# Nanobody contacts on an RRM domain of polyadenylate-binding protein 5

The site on this RRM domain of human polyadenylate-binding protein 5 posed a mixed chemical problem. Its helices and strands placed aliphatic and aromatic side chains beside a histidine, charged arginines and exposed backbone groups. A binder had to cover the nonpolar surface while leaving the polar groups with partners or access to water.

Target sequence: GNIFIKNLDKSIDNRALFYLFSAFGNILSCKVVCDDNGSKGYAYVHFDSLAAANRAIWHMNGVRLNNRQVYVGRFKF

Starting nanobody (VHH) sequence: QLQLVESGGGLVQAGGSMRLSCAASRNTTGYSVGWHRQAPGKQRELVAKIVIGATWYADSVKGRFTISRDNTKNTVYLQMNSLKVEDTAVYYCAARYYSGDVTYWGQGTQVTVSS

Computed backbone of the complex, before any changes:
């Protein structure tokens, strides 16, 4: 199960993202998209199950994380 | 098994403030904890939630309600300011483990806002 995260505070790196989202299930891979100036504010997380992805969306979509309202949704393709 | 007990409800005049408490039988750091409310004849609705140090608020309560967690007391609070008659409801505390699918509910506490 794959999810997409937007409006992610730039202080959140791959390690912080992994720690945060591992609470919802086993992560196969995760990536904060970066350029030469750091985080671009969006990320992907690949869980080993659909149930874990659904839990992550349920708990985290719309919450204020580091004073930014994040979008967490299903990523298809 | 997680047990939740709400307290702090009662009668308050419009414009007033009230703080609700949700006492948990154990530490809730592995749980998302939320406050729901149900007015007579209406469906139960989530009004505030705390998840891994992040918060969510329904639009109808943003800027007026604040959720917080005190892990030393196993207690989650809902501070309600600038109360309106429309906030009158039974308020329920609910918790859901991050890696689980079961929601635990308290018994509810009545909040009545008089004009």
């Amino acid at each position: 199960g794959n999810i997409f995260i937007k409006n992610l505070d730039k202080s959140i790196d791959n390690r912080a993202l992994f720690y945060l989202f591992s609470a919802f299930g086993n992560i196969l891979s995760c990536k904060v998209v970066c350029d030469d100036n750091g985080s671009k504010g969006y990320a992907y997380v690949h869980f080993d199950s659909l149930a874990a992805a659904n839990r992550a969306i349920w708990h985290m979509n719309g919450v204020r994380l580091n004073n930014r309202q994040v979008y967490v949704g299903r990523f298809k393709f | 098994q997680l047990q939740l007990v709400e307290s702090g409800g009662g009668l308050v005049q419009a414009g007033g403030s009230m703080r609700l408490s949700c006492a948990a039988s154990r530490n809730t750091t592995g749980y998302s904890v939320g406050w729901h409310r149900q007015a007579p004849g209406k469906q139960r609705e989530l009004v505030a939630k705390i998840v891994i140090g992040a918060t969510w608020y329904a639009d109808s309560v943003k800027g007026r309600f604040t959720i917080s967690r005190d892990n030393t007391k196993n207690t989650v609070y809902l501070q309600m300011n600038s109360l309106k008659v429309e906030d009158t409801a039974v308020y329920y505390c609910a918790a859901r483990y991050y890696s689980g699918d079961v929601t635990y509910w308290g018994q509810g506490t009545q909040v009545t806002v008089s004009s």

All structures and binding effects described here were computed, not measured. Each step edited the best design so far, the incumbent, and was ranked against it. Residues are numbered sequentially along each chain, not by an antibody scheme.

## CDR2 and CDR3 across the helices and strands

Step 1 combined Ala54Lys in the binder's CDR2 with Ser99Glu in CDR3. Ala54 had rested on target Val63 and Leu65, while Ser99 only grazed target Ala23 and Arg55. Predicted affinity fell sharply, and the starting design remained the incumbent. The variant could not be placed reliably. A long, charged lysine plausibly suited the nonpolar strand surface poorly, but its effect was not separated from that of the glutamate.

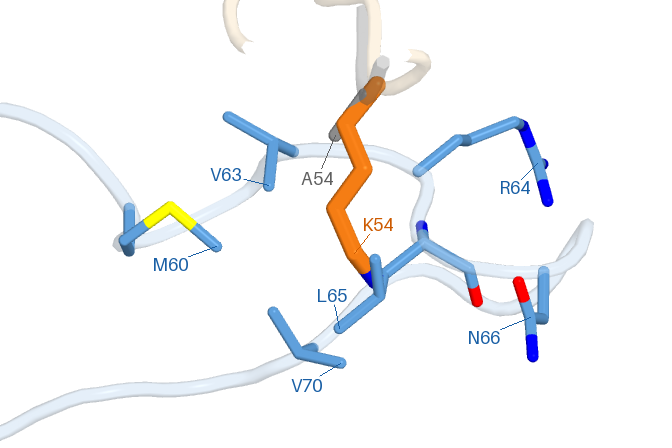
Ala54Lys, overlaid on the earlier pose, with the old side chain gray, the new one orange, and target Met60, Val63, Arg64, Leu65, Asn66 and Val70 blue. Only one of the repeated predictions is pictured each time, with dashes for its possible hydrogen bonds; some don't hold up in repeat predictions, and the text doesn't count them.

Step 2 paired Ile52Trp with Arg96Met. Ile52 had contacted target Leu20 and Phe24, and Arg96 lay against target Trp58 and His59. The variant was expected to bind about as well as the incumbent and was not kept. Trp52 added target Met60 to the old contacts, and Met96 retained both of the arginine's partners. Either both edits were tolerated or their effects offset each other.

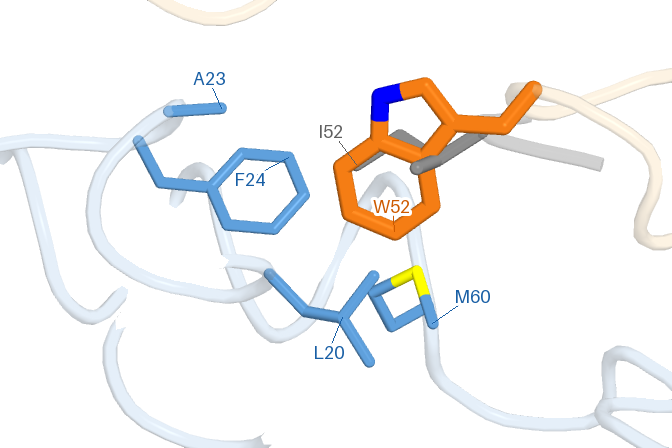
Ile52Trp beside target Leu20, Ala23, Phe24 and Met60.

Step 3, Tyr98Trp, enlarged a CDR3 ring that had sat against target Ala23, Phe24 and His59. The modelled grip on the target was looser than before, and the edit was dropped. No dependable binding geometry emerged; the indole may have been too bulky for this space.

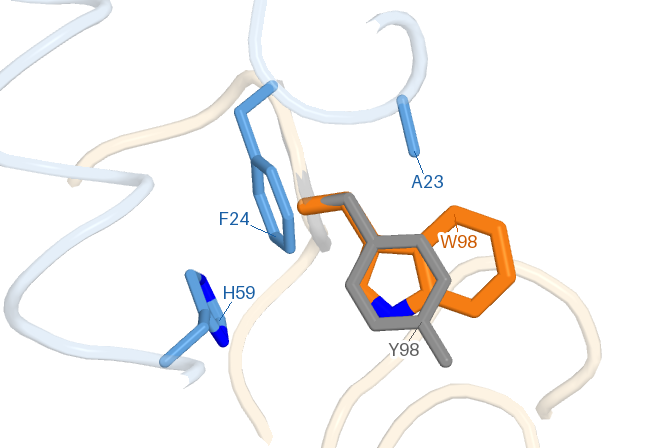
Tyr98Trp beside target Ala23, Phe24 and His59.

Step 4 made Ala54Ile, replacing the methyl group that met target Val63 and Leu65. The computed verdict was that binding worsened, so alanine stayed. The variant's placement was uncertain. Since isoleucine is also nonpolar, the loss suggested a limit on size or branching at this position.

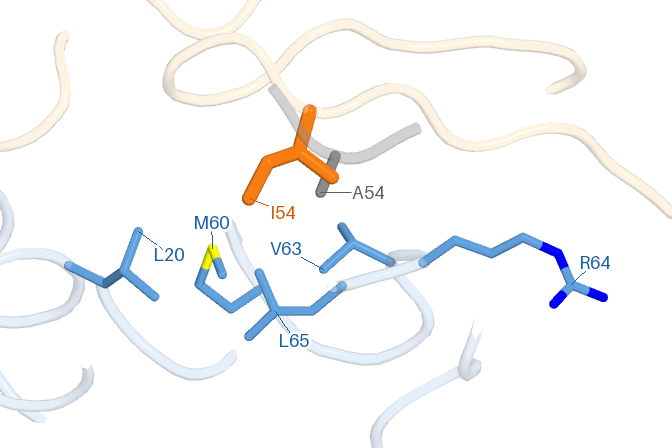
Ala54Ile with target Leu20, Met60, Val63, Arg64 and Leu65.

Step 5, Arg96Thr, shortened the side chain lying on target Trp58 and His59. Predicted recognition of the target was intact, and the incumbent stood. Thr96 still touched both residues, which suggested that arginine's length and charge were dispensable.

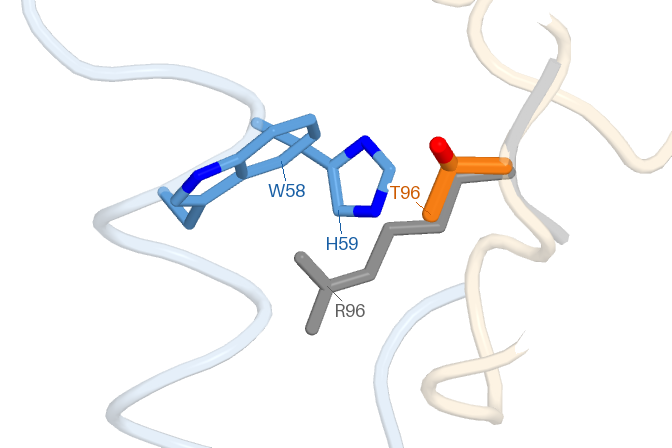
Arg96Thr beside target Trp58 and His59.

Step 6 joined Ala54Ile, at the contact with target Val63 and Leu65, to Arg96Phe, at the contact with target Trp58 and His59. Predicted affinity went down, and neither edit was kept. No trustworthy pose was available. Ala54Ile had been unfavorable alone and could have accounted for the loss, leaving the phenylalanine's share unclear.

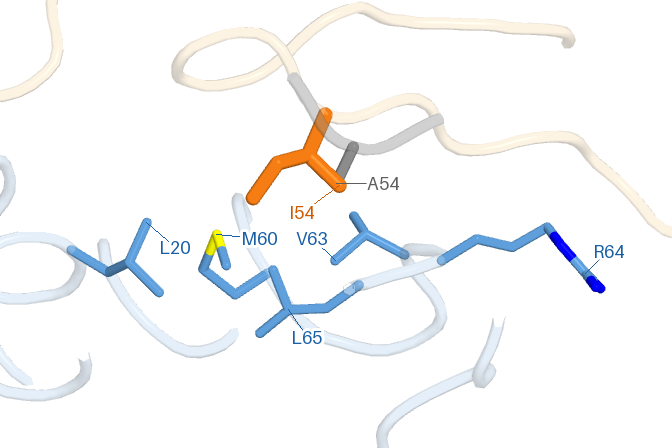
Ala54Ile in the double variant, with target Leu20, Met60, Val63, Arg64 and Leu65.

Step 7, Tyr98Arg, put a positive charge where tyrosine had met target Ala23, Phe24 and His59. The variant was expected to bind less tightly than the incumbent and was set aside. Its contacts could not be assigned with confidence. Burying a charge on this largely nonpolar patch would probably have been costly.

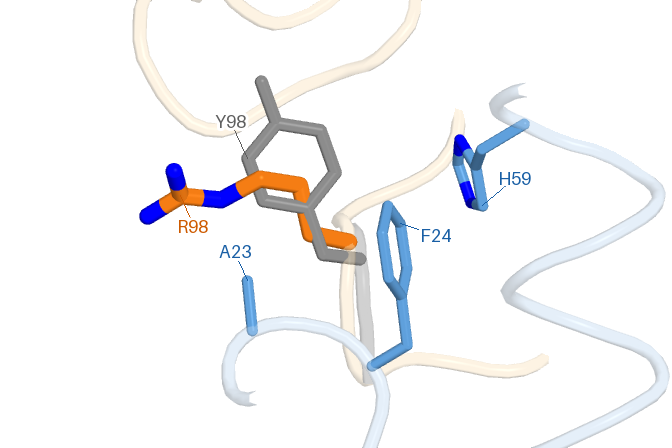
Tyr98Arg with target Ala23, Phe24 and His59.

Step 8 combined Val51Ser and Ala54Phe. Val51 had leaned on target His59 and Met60, and Ala54 on target Val63 and Leu65. The modelled grip was far looser than before, and both edits were discarded. The complex had no reliable pose. Serine may have given up nonpolar packing while phenylalanine crowded the strand, but neither edit was tested alone.

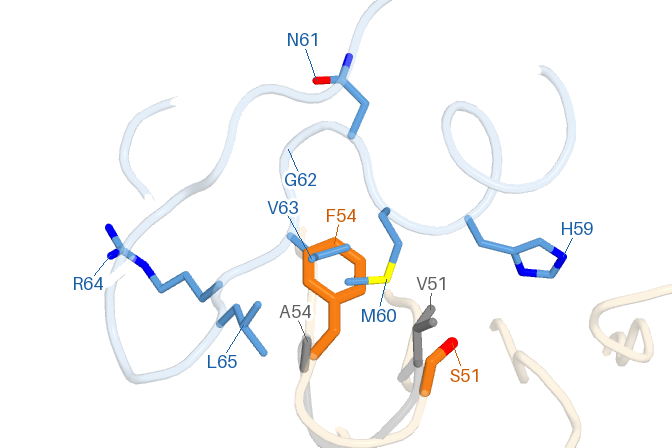
Ala54Phe and Val51Ser, overlaid on the earlier pose, with target residues His59 through Leu65.

## The helical patch around target Phe24

Step 9, Tyr98Leu, exchanged the ring on target Ala23, Phe24 and His59 for a smaller aliphatic group. The computed verdict was that binding improved, and the variant became the incumbent. Leu98 kept those contacts and added a backbone hydrogen bond to target Arg55, while binder Tyr97 gained one to target His59. A compact nonpolar residue seemingly let the loop settle in a way that tyrosine, tryptophan and arginine did not.

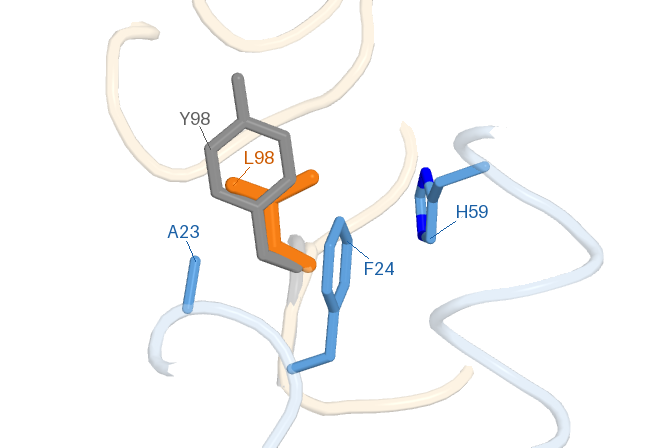
Tyr98Leu beside target Ala23, Phe24 and His59.

Step 10 made Ile52Phe, at the CDR2 contact with target Leu20 and Phe24. Predicted recognition was better, and the edit was carried forward with Leu98. Phe52 spanned target Leu20, Ala23, Phe24 and Met60, and binder Lys49 gained packing against target Trp58. The phenyl ring probably covered the patch more fully. Tryptophan had brought no net gain here, although it came with another edit and in an earlier background.

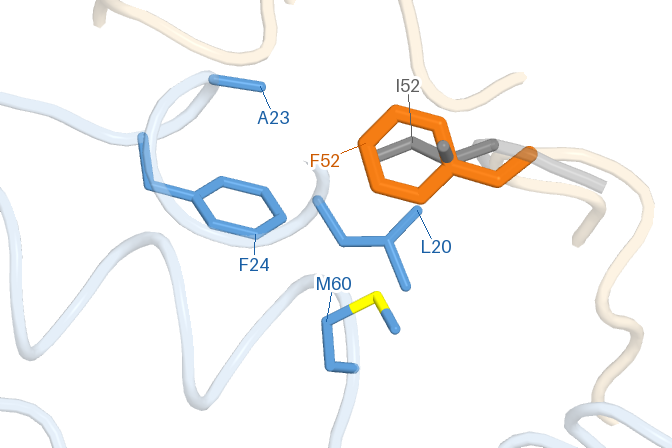
Ile52Phe with target Leu20, Ala23, Phe24 and Met60.

## The edges at target Arg64 and Arg55

Step 11 paired binder edits Thr55Glu and Gly100Arg. Thr55 had shared a backbone-to-backbone hydrogen bond with target Arg64, and Gly100 had only brushed target Arg55. Predicted affinity went up, and both edits entered the incumbent. Glu55 kept the backbone bond, and Arg100 remained peripheral. Binder Ser99 gained a backbone hydrogen bond to target Arg55, and binder Asp101 now packed against that arginine.

Glutamate may have complemented the charge of target Arg64, though no salt bridge appeared there, or replacing glycine may have steadied CDR3. Neither edit could be credited alone.

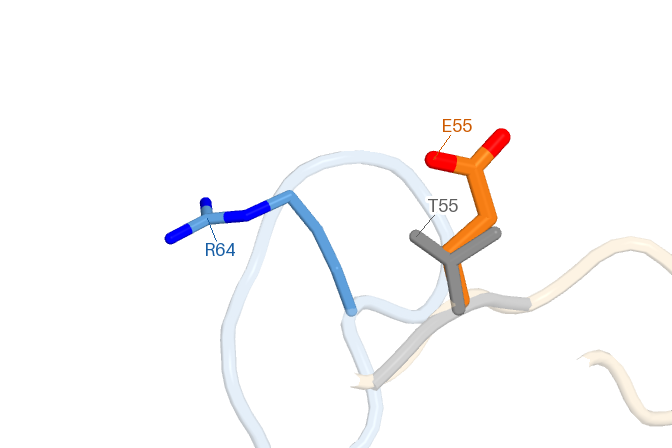
Binder Thr55Glu beside target Arg64.

Step 12, Ser99Ala, removed the hydroxyl from a residue whose backbone bonded to target Arg55. The variant was expected to bind about as well as the incumbent, so serine stayed. Ala99 made the same bond, consistent with a contact that did not need the hydroxyl.

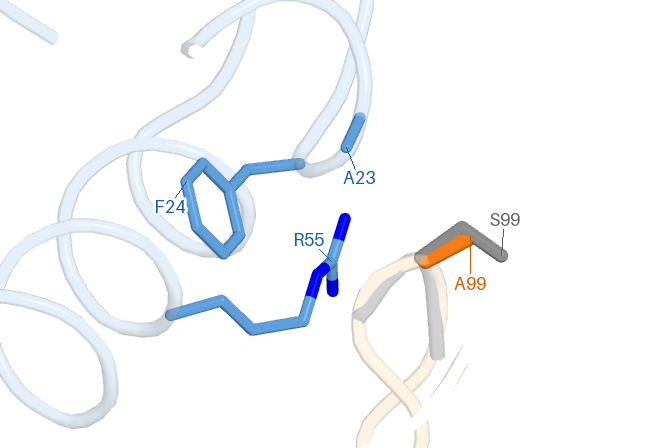
Ser99Ala with target Ala23, Phe24 and Arg55.

## CDR3 along target Arg55, Trp58 and His59

Step 13, Arg96Asn, placed a short amide where arginine had touched target Trp58 and His59. The modelled grip was essentially no tighter or looser than before, and the edit was not adopted. Asn96 touched only Trp58, so this position's contact with His59 appeared to matter little.

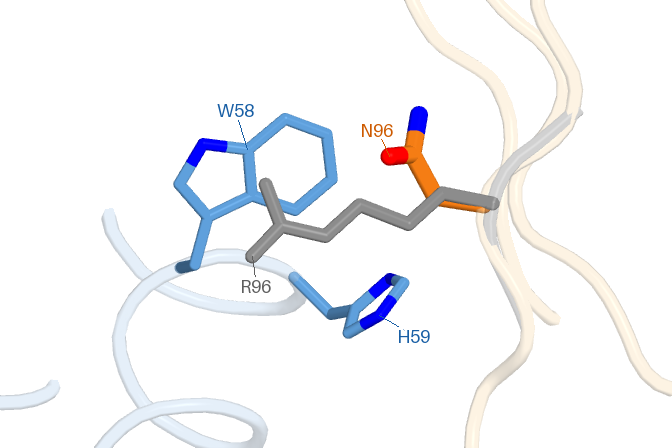
Arg96Asn beside target Trp58 and His59.

Step 14 made Tyr97Thr, at a residue whose backbone bonded to target His59. The computed verdict was that binding held steady, and the incumbent was retained. Thr97 preserved the bond, suggesting that the ring contributed little to the interface.

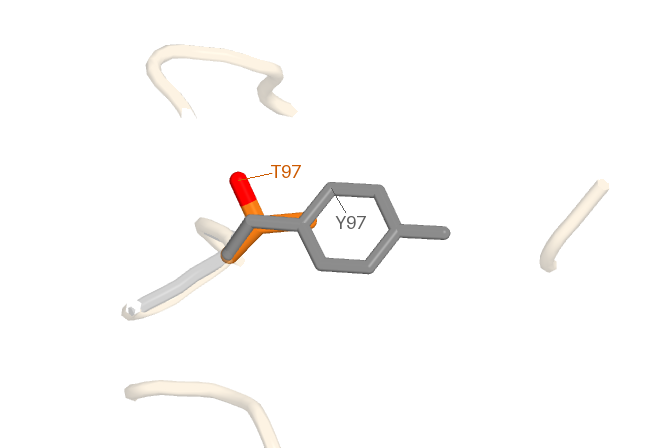
Tyr97Thr, with no target residue near enough to be drawn.

Step 15 introduced Arg96Phe alone, again at the contact with target Trp58 and His59. Predicted recognition was poorer, and arginine stayed. Phe96 touched only Trp58, but so had the tolerated asparagine, so the contacts did not explain the loss. A rigid ring may have been harder to accommodate than small or flexible side chains.

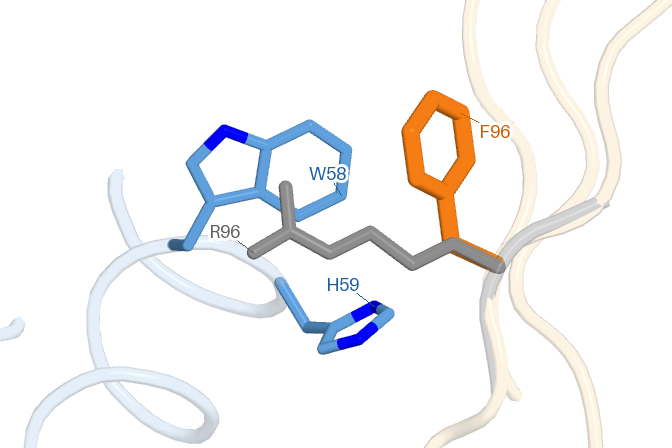
Arg96Phe with target Trp58 and His59.

Step 16, Arg100Lys, swapped one positive residue for another at a position that scarcely reached target Arg55. Predicted affinity was flat, and the edit was not kept. Lys100 was equally marginal, as might be expected of a similar side chain at the rim.

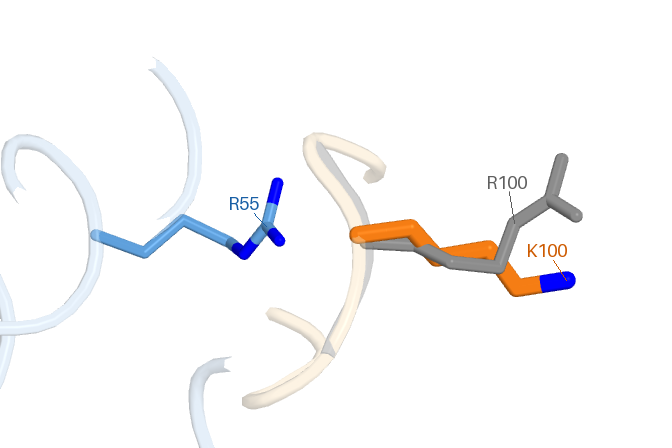
Arg100Lys near target Arg55.

## The interface as a whole

The best design was the incumbent from step 11, carrying Ile52Phe, Thr55Glu, Tyr98Leu and Gly100Arg. It ranked far above the start in predicted binding, and its interface was modelled with confidence.

Final sequence: QLQLVESGGGLVQAGGSMRLSCAASRNTTGYSVGWHRQAPGKQRELVAKIVFGAEWYADSVKGRFTISRDNTKNTVYLQMNSLKVEDTAVYYCAARYLSRDVTYWGQGTQVTVSS

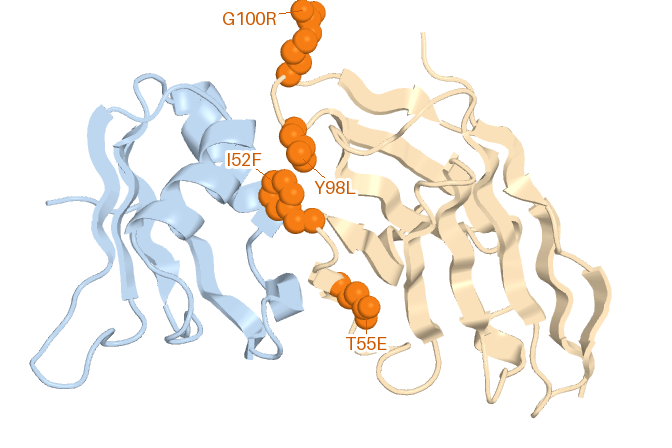
The whole final complex, with the target pale blue, the binder pale orange and side chains that differ from the start as orange spheres.

The predictions favored nonpolar side chains of well-matched size on the helical patch around target Phe24: a phenyl ring at binder position 52 and a compact leucine at 98. Against target Val63 and Leu65, they favored keeping the small binder Ala54. Binder Val51 on target Met60 and binder Trp56 on target Gly62 and Val63 extended the packing.

Binder positions 55, 97 and 99 hydrogen-bonded through their backbones, and each kept its bond with either of two side chains. Glu55 and Arg100 were favored as a pair, with lysine serving about as well at 100. Binder Ser32 bonded to target His59, binder Lys49 bonded to the backbone of target Trp58 and His59, and binder Asp101 formed a salt bridge with target Arg55. Like Trp56, these binder residues were never varied, so their importance remained untested.

The predictions argued against enlarging binder Ala54, against tryptophan or arginine at 98, and against phenylalanine at the otherwise tolerant 96. Val51Ser and Ser99Glu remained suspect, having appeared only in strongly disfavored pairs. Overall, the models favored covering the nonpolar patch with side chains that left the loop backbones room to hydrogen-bond to the target.